# Reading an antibody interface on a cyanobacterial DUF5648 protein

Our target is a DUF5648 domain-containing protein from an unclassified member of the Cyanobacteriota, and our binder is an antibody Fv. Every structure and effect described here comes from computer prediction rather than measurement.

The target sequence: MSIITPVYEYYAETPIWRYQYSPSPDIGEGWKRSGVAFFAFGSGEPNTVPVYRFFAKDPWRYYYSTNSTPPQGWLQDGPAFYAYKAQPASGSIPLYQYSAQNPWRYQYSLKDDLVSSGKAPGWTFEDAAFYIFDATPAV

The starting design: VH: QVQLVQSGAEVKKPGSSVKVSCEASGVSLYRAEVSWVRQAPGQGLEWMGGIFVKQRHANYAQKFQGRVTITADGLTSTVYMELSRLRSEDTAVYFCARSPSPLSADPGALDIWGQGTMVTVSA VL: DIQMTQSPSSLSASVGDRVTITCRASQSIYKYLNWYQQKPGKAPSLLIFSASSLQSGVPSRFSGSGSGTDFTLTISSLQPEDFATYYCQQDYSDAYTFGQGTKVEIK

In silico complex, binder last:
């Protein structure tokens, strides 16, 4: 079995509140690590695909997808980590995408009920993005 | 030490084109955005456009759309700006300037500037 | 493109004075506002990014404030070396824009 690594959530408050996800324990000055968001592969493994990071302006924001083609108005930064593209197999689970306006931004969560439960006011649920793990490291 | 070094001054005739180079030393521009900003004599700063070098994607100010082309040579950490159909009002100092990676917390701020290239367009 | 309007166009002040320069955006740009200093014959240099964050090596007498459409650069106690032209710039949109500049002269 290939090593599954934590993928951290990072946030920045200025110029606007926004998020990045990375297996790197440090992504540079001005980013605060909020914690482990999920577990994924740090490199390509059998049956995995790259999860690409995309960025855009107006405002500056980040988006993650297994589709290598940028959505209109976005640019691709390359692979951020590796995951399963299709429905869960071998213990993988969906990672859900959420978006919000004012400012336009994306966040990812293992929970599918944040909007329906009222815990994420101002956010829109955008279904499963890709398949990863909620494994706590055996340490 | 990070530096942006630009090509030398140019004297051009109306209707011609100019191509100015901007070369980084001490750092790669690969993961950066490089902008071109001009300043006519006695006037303010005017952003012309910029390029995300890795993505080879340029954005241009509306005023210059169709006349300016910004390109990058990823191997040599050199960015070029070409301005076509020159007029006397294009006489200015042309600066290149770098923004940090689009993944940084403060993208878009121009934190390193070239020395400027004087382009004179005379009839 | 987003228009940036600076005020005043120029000002005269004495060493030790408090100087205030304003910048207005034609639409909300949140805190995507940078300030630059330019001395004659030189390239501009970054003073403040993200509206209020001080660039490394910039003296603490410089400060920035604002969000949305209205922004302010303040020099708390003007020094002889602060004699320069100051520009605001938005980096919110695909096409960056500068204000027209404010020239600060010593009386």
């Amino acid at each position: 079995m290939s090593i599954i690594t934590p993928v951290y959530e990072y946030y920045a408050e200025t110029p606007i509140w926004r998020y990045q996800y990375s297996p790197s324990p440090d992504i540079g000055e001005g980013w605060k690590r909020s914690g482990v968001a999920f577990f994924a592969f740090g490199s390509g493994e059998p049956n995995t695909v790259p999860v690409y990071r995309f960025f855009a302006k107006d405002p500056w924001r980040y988006y993650y997808s297994t589709n290598s083609t940028p959505p209109q108005g976005w640019l691709q930064d390359g692979p951020a980590f590796y995951a399963y593209k299709a429905q869960p197999a071998s213990g993988s689970i969906p990672l859900y995408q959420y978006s919000a306006q004012n400012p336009w931004r994306y966040q990812y969560s293992l929970k599918d009920d944040l909007v329906s439960s009222g815990k994420a006011p101002g956010w829109t649920f955008e279904d499963a993005a890709f398949y990863i793990f909620d494994a706590t490291p055996a340490v | 030490q990070v530096q942006l070094v630009q090509s030398g001054a140019e004297v051009k005739k109306p209707g011609s084109s100019v191509k100015v180079s901007c070369e980084a030393s001490g750092v790669s521009l690969y993961r950066a955005e490089v902008s071109w900003v001009r300043q006519a004599p006695g006037q303010g700063l005017e952003w012309m456009g910029g390029i995300f070098v890795k993505q080879r994607h340029a954005n241009y100010a509306q005023k210059f759309q169709g006349r300016v082309t910004i390109t990058a040579d990823g191997l040599t950490s050199t960015v070029y700006m070409e301005l076509s159909r020159l007029r006397s009002e294009d006489t200015a100092v042309y600066f290149c300037a770098r923004s940090p990676s689009p993944l940084s917390a403060d993208p878009g701020a121009l934190d390193i500037w070239g020395q400027g290239t004087m382009v004179t367009v005379s009839a | 493109d987003i228009q940036m309007t600076q005020s005043p166009s120029s000002l005269s002040a004495s060493v030790g004075d408090r100087v205030t320069i304003t910048c207005r955006a034609s639409q909300s740009i949140y805190k995507y506002l940078n300030w630059y200093q330019q001395k004659p014959g030189k390239a501009p240099s970054l003073l403040i990014f993200s509206a209020s964050s001080l660039q490394s090596g910039v003296p603490s007498r410089f400060s920035g404030s604002g969000s949305g459409t209205d922004f302010t650069l303040t020099i708390s106690s003007l020094q002889p070396e602060d004699f320069a032209t100051y520009y605001c710039q938005q980096d919110y949109s695909d096409a960056y824009t500068f204000g027209q500049g404010t020239k600060v002269e010593i009386k």

Residues are numbered sequentially along each chain. Binder residues are called heavy or light, and all others belong to the target.

Heavy CDR-H2 rests on strands bearing Phe55, Leu75 and Asp77, while CDR-H3 hydrogen-bonds through its backbone to Arg18, Gln20, Trp31 and Tyr62. The light chain covers loops around Pro15, Ile16 and Pro103. Both chains meet the loop from Lys57 to Trp60, where heavy Glu33 forms a salt bridge with Lys57.

We compare each mutant with the parent sequence, meaning the best design so far.

## 1. Heavy F52L + light Y30F

Heavy Phe52 packs against Phe55, Lys57, Trp60 and Leu75, and light Tyr30 against Ile16 and Pro103. What would you expect these substitutions to do to binding, if anything?

They are predicted to weaken it greatly, so the parent stays. Light Phe30 keeps both contacts, but heavy Leu52 reaches only Phe55, and light Asp91 loses its backbone hydrogen bond to Trp60. The shrunken hydrophobic contact at heavy 52 is the likelier cause.

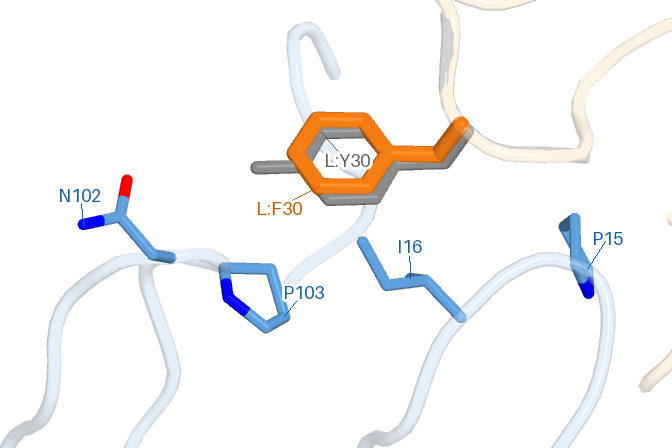
Light Y30F near Pro15, Ile16, Asn102 and Pro103, with the old side chain gray, the new one orange and target residues blue. The close-ups each come from a single predicted structure, whose polar contacts are dashed; a bond that most other predictions lack is treated as absent in the text.

## 2. Light D91S

Light Asp91, in CDR-L3, makes a backbone hydrogen bond to Trp60. If you tried serine here, what outcome would you anticipate?

The prediction is an improvement, and this mutant becomes the parent sequence. The hydrogen bond remains and no contact is gained, so the contacts do not explain it. Perhaps a small neutral residue is easier to accommodate here than a charged one.

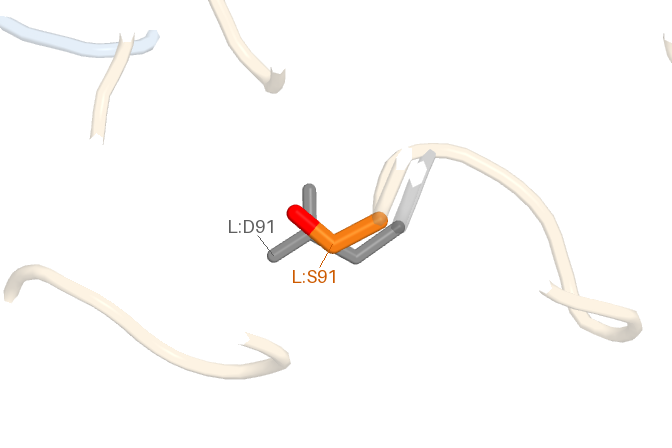
Light D91S, with no target residue near enough to be drawn.

## 3. Heavy F52L + light Y96R

Heavy Phe52 has its four partners, and light Tyr96 both packs against Lys57 and hydrogen-bonds to it. Does changing them strengthen binding?

No, predicted binding gets much weaker, and we keep the parent. Heavy Leu52 again touches only Phe55, while light Arg96 puts a positive charge beside Lys57. Lost packing and repulsion may both contribute, despite a new salt bridge from light Asp94 to Lys57.

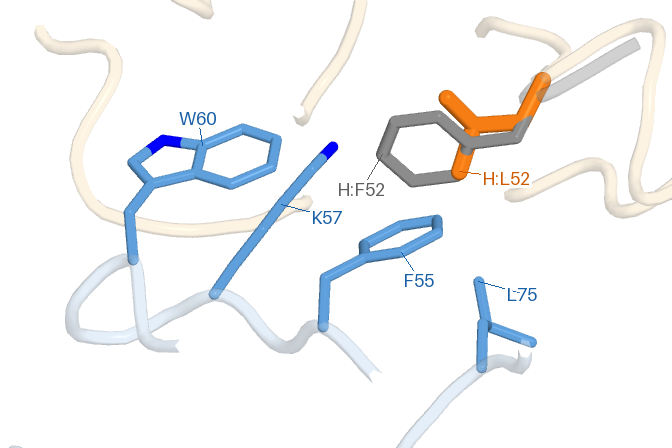
Heavy F52L among Phe55, Lys57, Trp60 and Leu75.

## 4. Heavy N59R + light Y30R

Heavy Asn59 only grazes Lys57, and light Tyr30 lies against Ile16 and Pro103. What do you expect from two arginines?

They are computed to weaken binding sharply, so neither is kept. Light Arg30 preserves the packing, but heavy Arg59 brings like charge close to Lys57. That lysine gains a backbone hydrogen bond from light Ser93, yet loses heavy Glu33 and Phe52, and the bond from light Ser91 to Trp60 also goes. Repulsion plausibly unsettles this loop.

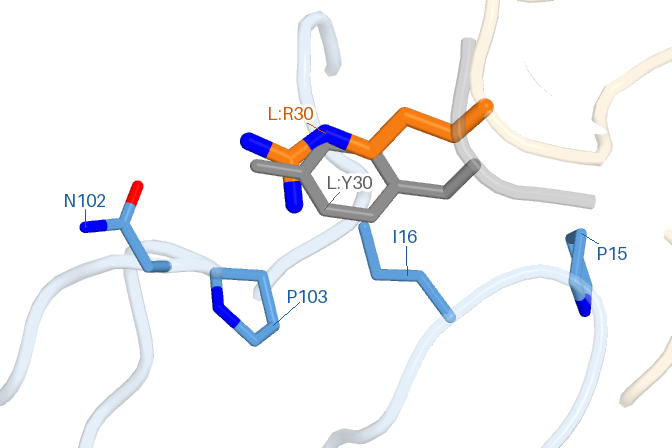
Light Y30R beside Pro15, Ile16, Asn102 and Pro103.

## 5. Light Y30W + K31Y

In CDR-L1, light Tyr30 touches Ile16 and Pro103, and light Lys31 touches Pro15. If you tried larger rings at both, what would you anticipate?

A decline is predicted, and the parent stands. Yet light Trp30 adds Asn102, and light Tyr31 adds a backbone hydrogen bond with Pro15. The contacts do not account for the loss, and more of them need not mean a better design.

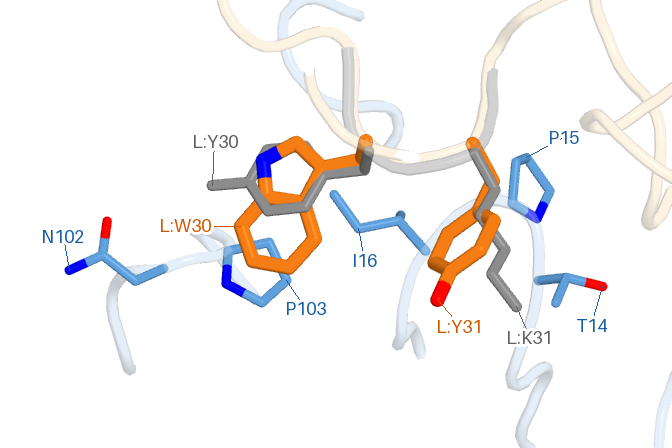
Light Y30W + K31Y with Thr14, Pro15, Ile16, Asn102 and Pro103.

## 6. Heavy Q55V + light S91M

Heavy Gln55 packs against Phe55 and Leu75 and hydrogen-bonds to the backbone of Gln76. Light Ser91 bonds through its backbone to Trp60. Do hydrophobic replacements strengthen binding?

No, modelled binding is far weaker, and both are dropped. Heavy Val55, short and unable to hydrogen-bond through its side chain, retains only Phe55. Light Met91 keeps its bond, though its bulk may also cost something.

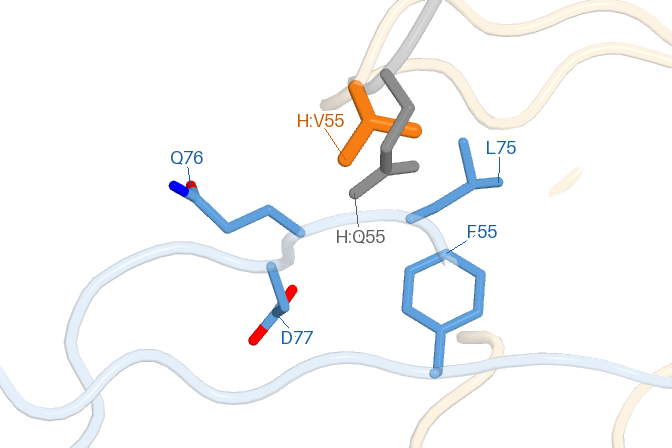
Heavy Q55V near Phe55, Leu75, Gln76 and Asp77.

## 7. Heavy A32S + D106N

Heavy Ala32 has no consistent target contact, and heavy Asp106 just brushes Arg18. What would you expect these substitutions to do?

They are predicted to strengthen binding, and both enter the parent sequence. The contacts are unchanged and offer no explanation. An indirect effect on loop shape is possible, but we cannot credit either substitution alone.

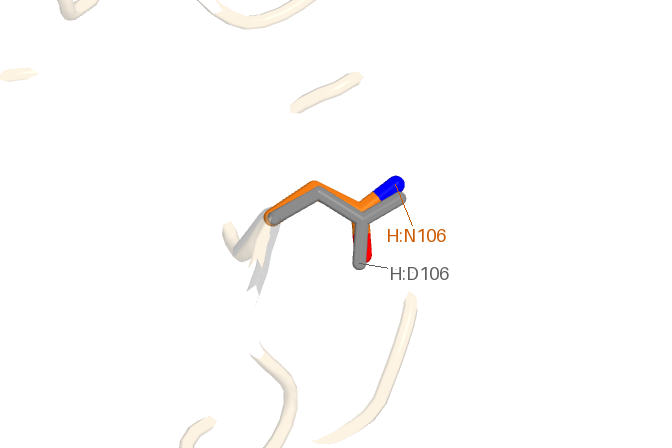
Heavy D106N, with no target residue within drawing range.

## 8. Heavy F52Y + H57F

Heavy Phe52 and His57 both touch Leu75, and heavy Phe52 also meets Phe55, Lys57 and Trp60. What outcome would you anticipate from swapping these rings?

The prediction is a steep decline, so the parent remains. Heavy Tyr52 trades packing on Lys57 for a hydrogen bond, heavy Phe57 still touches Leu75, and light Ser50 loses Pro15. These modest shifts hardly explain the drop, though the added hydroxyl or larger ring may fit poorly.

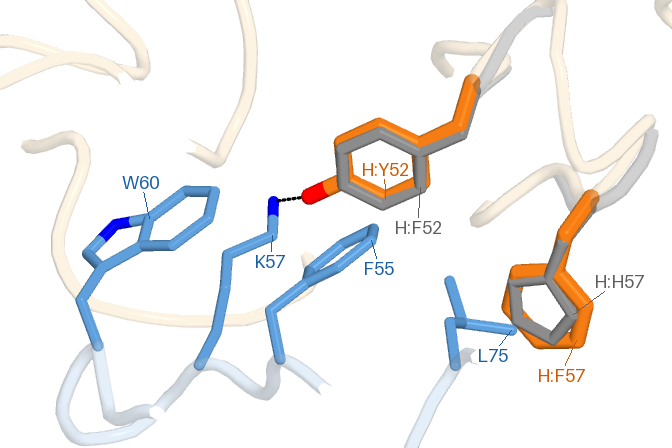
Heavy F52Y + H57F with Phe55, Lys57, Trp60 and Leu75.

## 9. Heavy A109R + light Y32L

Heavy Ala109 makes no lasting target contact, while light Tyr32 packs against Pro15, Ile16 and Trp60. Does this pair strengthen binding?

Yes, predicted binding is stronger, and we carry both forward. Light Leu32 keeps all three partners, and light Tyr92 now reaches Ile16. The smaller leucine may let the loops settle together, although heavy Arg109, still without steady contact, could help indirectly.

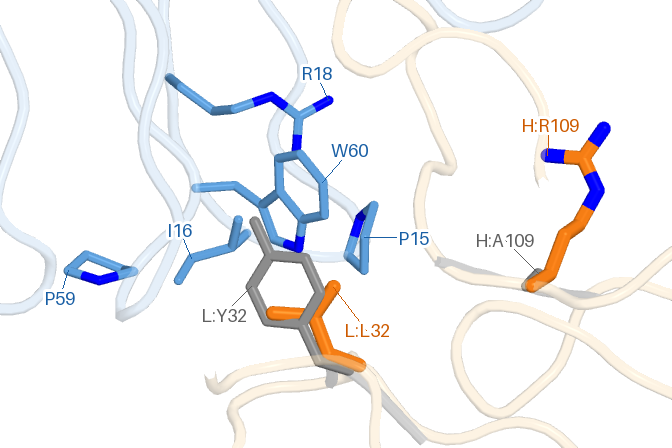
Light Y32L + heavy A109R with Pro15, Ile16, Arg18, Pro59 and Trp60.

## 10. Heavy L103S

Heavy Leu103 packs against Arg53, Tyr62 and Asp77, and its backbone bonds to Gln20 and Trp31. What would you expect serine to do, if anything?

It is predicted to do next to nothing, and the parent stays. The packing disappears, but both backbone bonds survive, and heavy Gln55 gains a hydrogen bond to Asp77. The backbone seems to matter more here than the side chain.

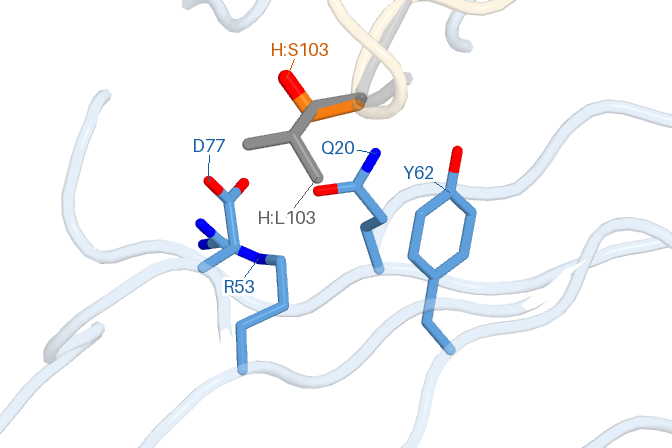
Heavy L103S among Gln20, Arg53, Tyr62 and Asp77.

## 11. Light Y30E + Y92R

Light Tyr30 now touches Ile16, Asn102 and Pro103. Light Tyr92 packs against Ile16, Asp58 and Pro59, with a backbone bond to Asp58. If you tried charges at both, what would you anticipate?

Essentially no change is computed, so we keep the parent. Light Glu30 holds only Ile16. Light Arg92 keeps Pro59 and forms a salt bridge with Asp58, which light Asp94 also approaches. The bridge may offset the lost contacts and that like-charge encounter.

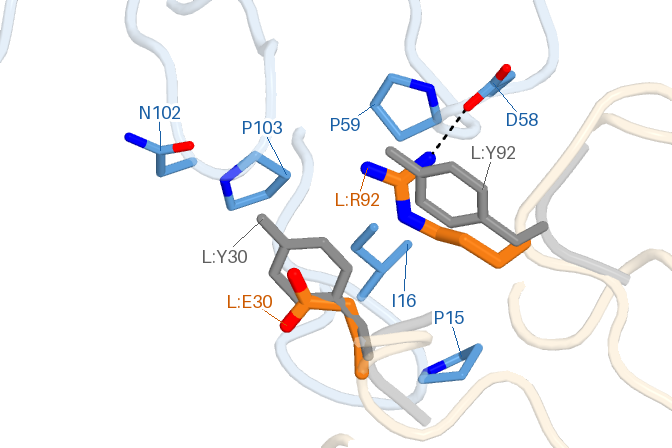
Light Y92R + Y30E with Pro15, Ile16, Asp58, Pro59, Asn102 and Pro103.

## 12. Heavy A105V + light Y30W

Heavy Ala105 rests on Gly30 and Trp31, with a backbone bond to Arg18. Light Tyr30 has its three partners. Does extra bulk strengthen binding?

No, predicted binding stays about the same, and neither is adopted. Both new residues repeat the old contacts. Tryptophan's apparent tolerance here points toward light K31Y as the trouble in mutant 5, although the parent has since changed.

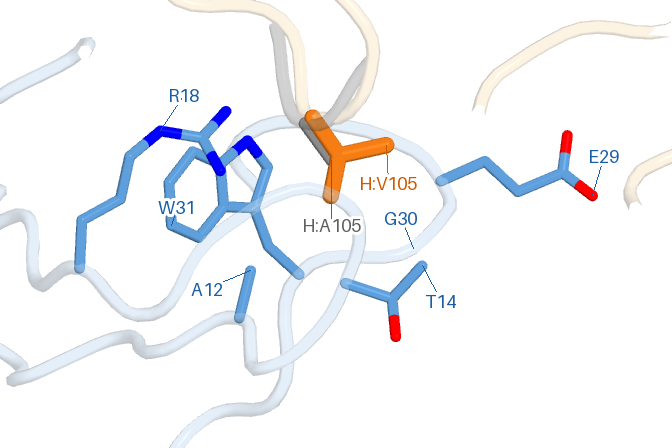
Heavy A105V near Ala12, Thr14, Arg18, Glu29, Gly30 and Trp31.

## 13. Heavy F52M + light K31A

Heavy Phe52 still meets Phe55, Lys57, Trp60 and Leu75. Light Lys31 packs against Pro15 and now shares a backbone bond with it. What do you expect these substitutions to do?

They leave modelled binding much as it was, and the parent stands. Light Ala31 keeps both interactions. Heavy Met52 loses Lys57 but, unlike leucine, still reaches Trp60 and Leu75, suggesting that a long, flexible, nonpolar side chain can replace the ring.

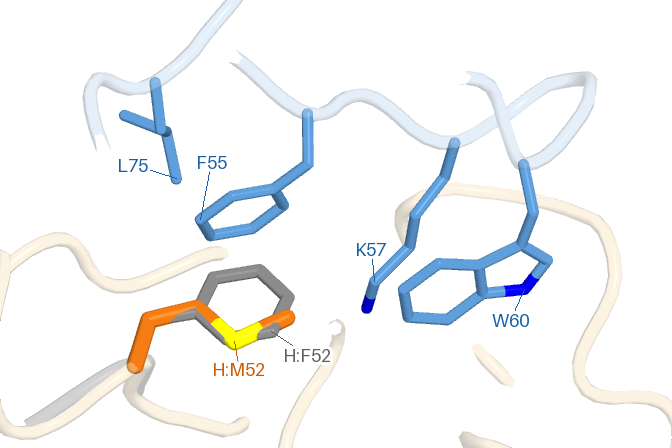
Heavy F52M among Phe55, Lys57, Trp60 and Leu75.

## 14. Heavy S104M + light D94K

Heavy Ser104 lightly brushes Arg18, Trp31 and Tyr62, and light Asp94 skims Lys57. If you tried this pair, what would you anticipate?

The prediction is essentially no change, and the parent is retained. Heavy Met104 bonds to Arg18 and light Lys94 to Lys57, both through the backbone. Their side chains probably contribute little.

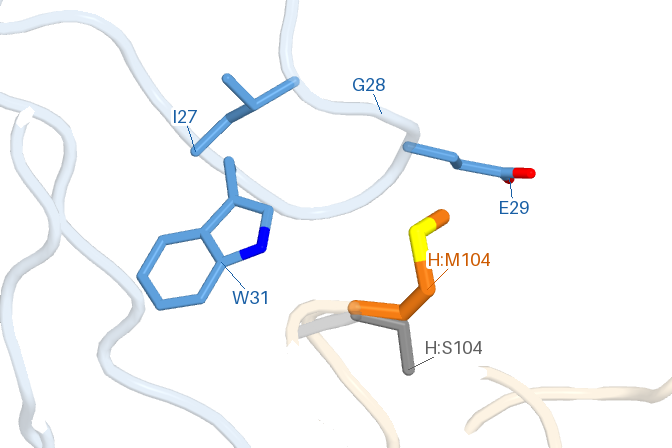
Heavy S104M near Ile27, Gly28, Glu29 and Trp31.

## What this target wants

The best design is mutant 9, which carries heavy A32S + D106N + A109R and light Y32L + D91S. Its interface is confidently modelled, and its predicted binding is far better than the start's.

The final sequence: VH: QVQLVQSGAEVKKPGSSVKVSCEASGVSLYRSEVSWVRQAPGQGLEWMGGIFVKQRHANYAQKFQGRVTITADGLTSTVYMELSRLRSEDTAVYFCARSPSPLSANPGRLDIWGQGTMVTVSA VL: DIQMTQSPSSLSASVGDRVTITCRASQSIYKLLNWYQQKPGKAPSLLIFSASSLQSGVPSRFSGSGSGTDFTLTISSLQPEDFATYYCQQSYSDAYTFGQGTKVEIK

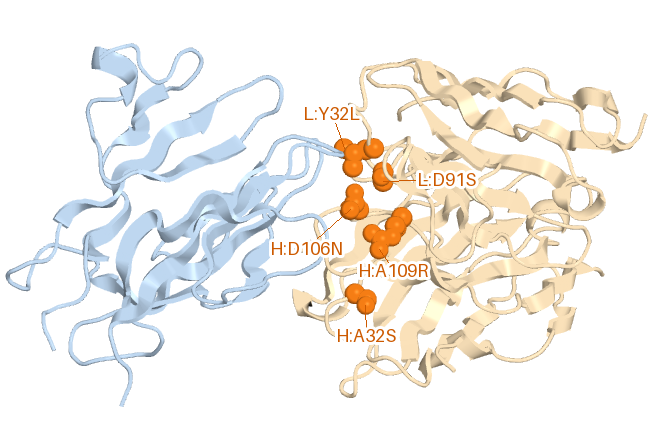
The final complex, with the target pale blue, the binder pale orange and side chains differing from the start as orange spheres.

Most substitutions came in pairs, so advice on single positions is largely inference. The predictions favor phenylalanine, or perhaps methionine, at heavy 52 to span Phe55, Trp60 and Leu75, with heavy Gln55 reaching the Gln76 backbone. They favor keeping heavy Glu33 and light Tyr96 around Lys57. Small, neutral serine suits light 91, and leucine suffices at light 32.

Heavy 103 and 105 appear to work mainly through their backbones and, like light 30, allow some variety. Heavy Ser32, Asn106 and Arg109 accompany predicted gains without evident contacts to explain them.

The predictions argue against arginine beside Lys57 at heavy 59 or light 96, and against leucine at heavy 52. They also disfavor the pairs heavy F52Y + H57F, heavy Q55V + light S91M, and light Y30W + K31Y.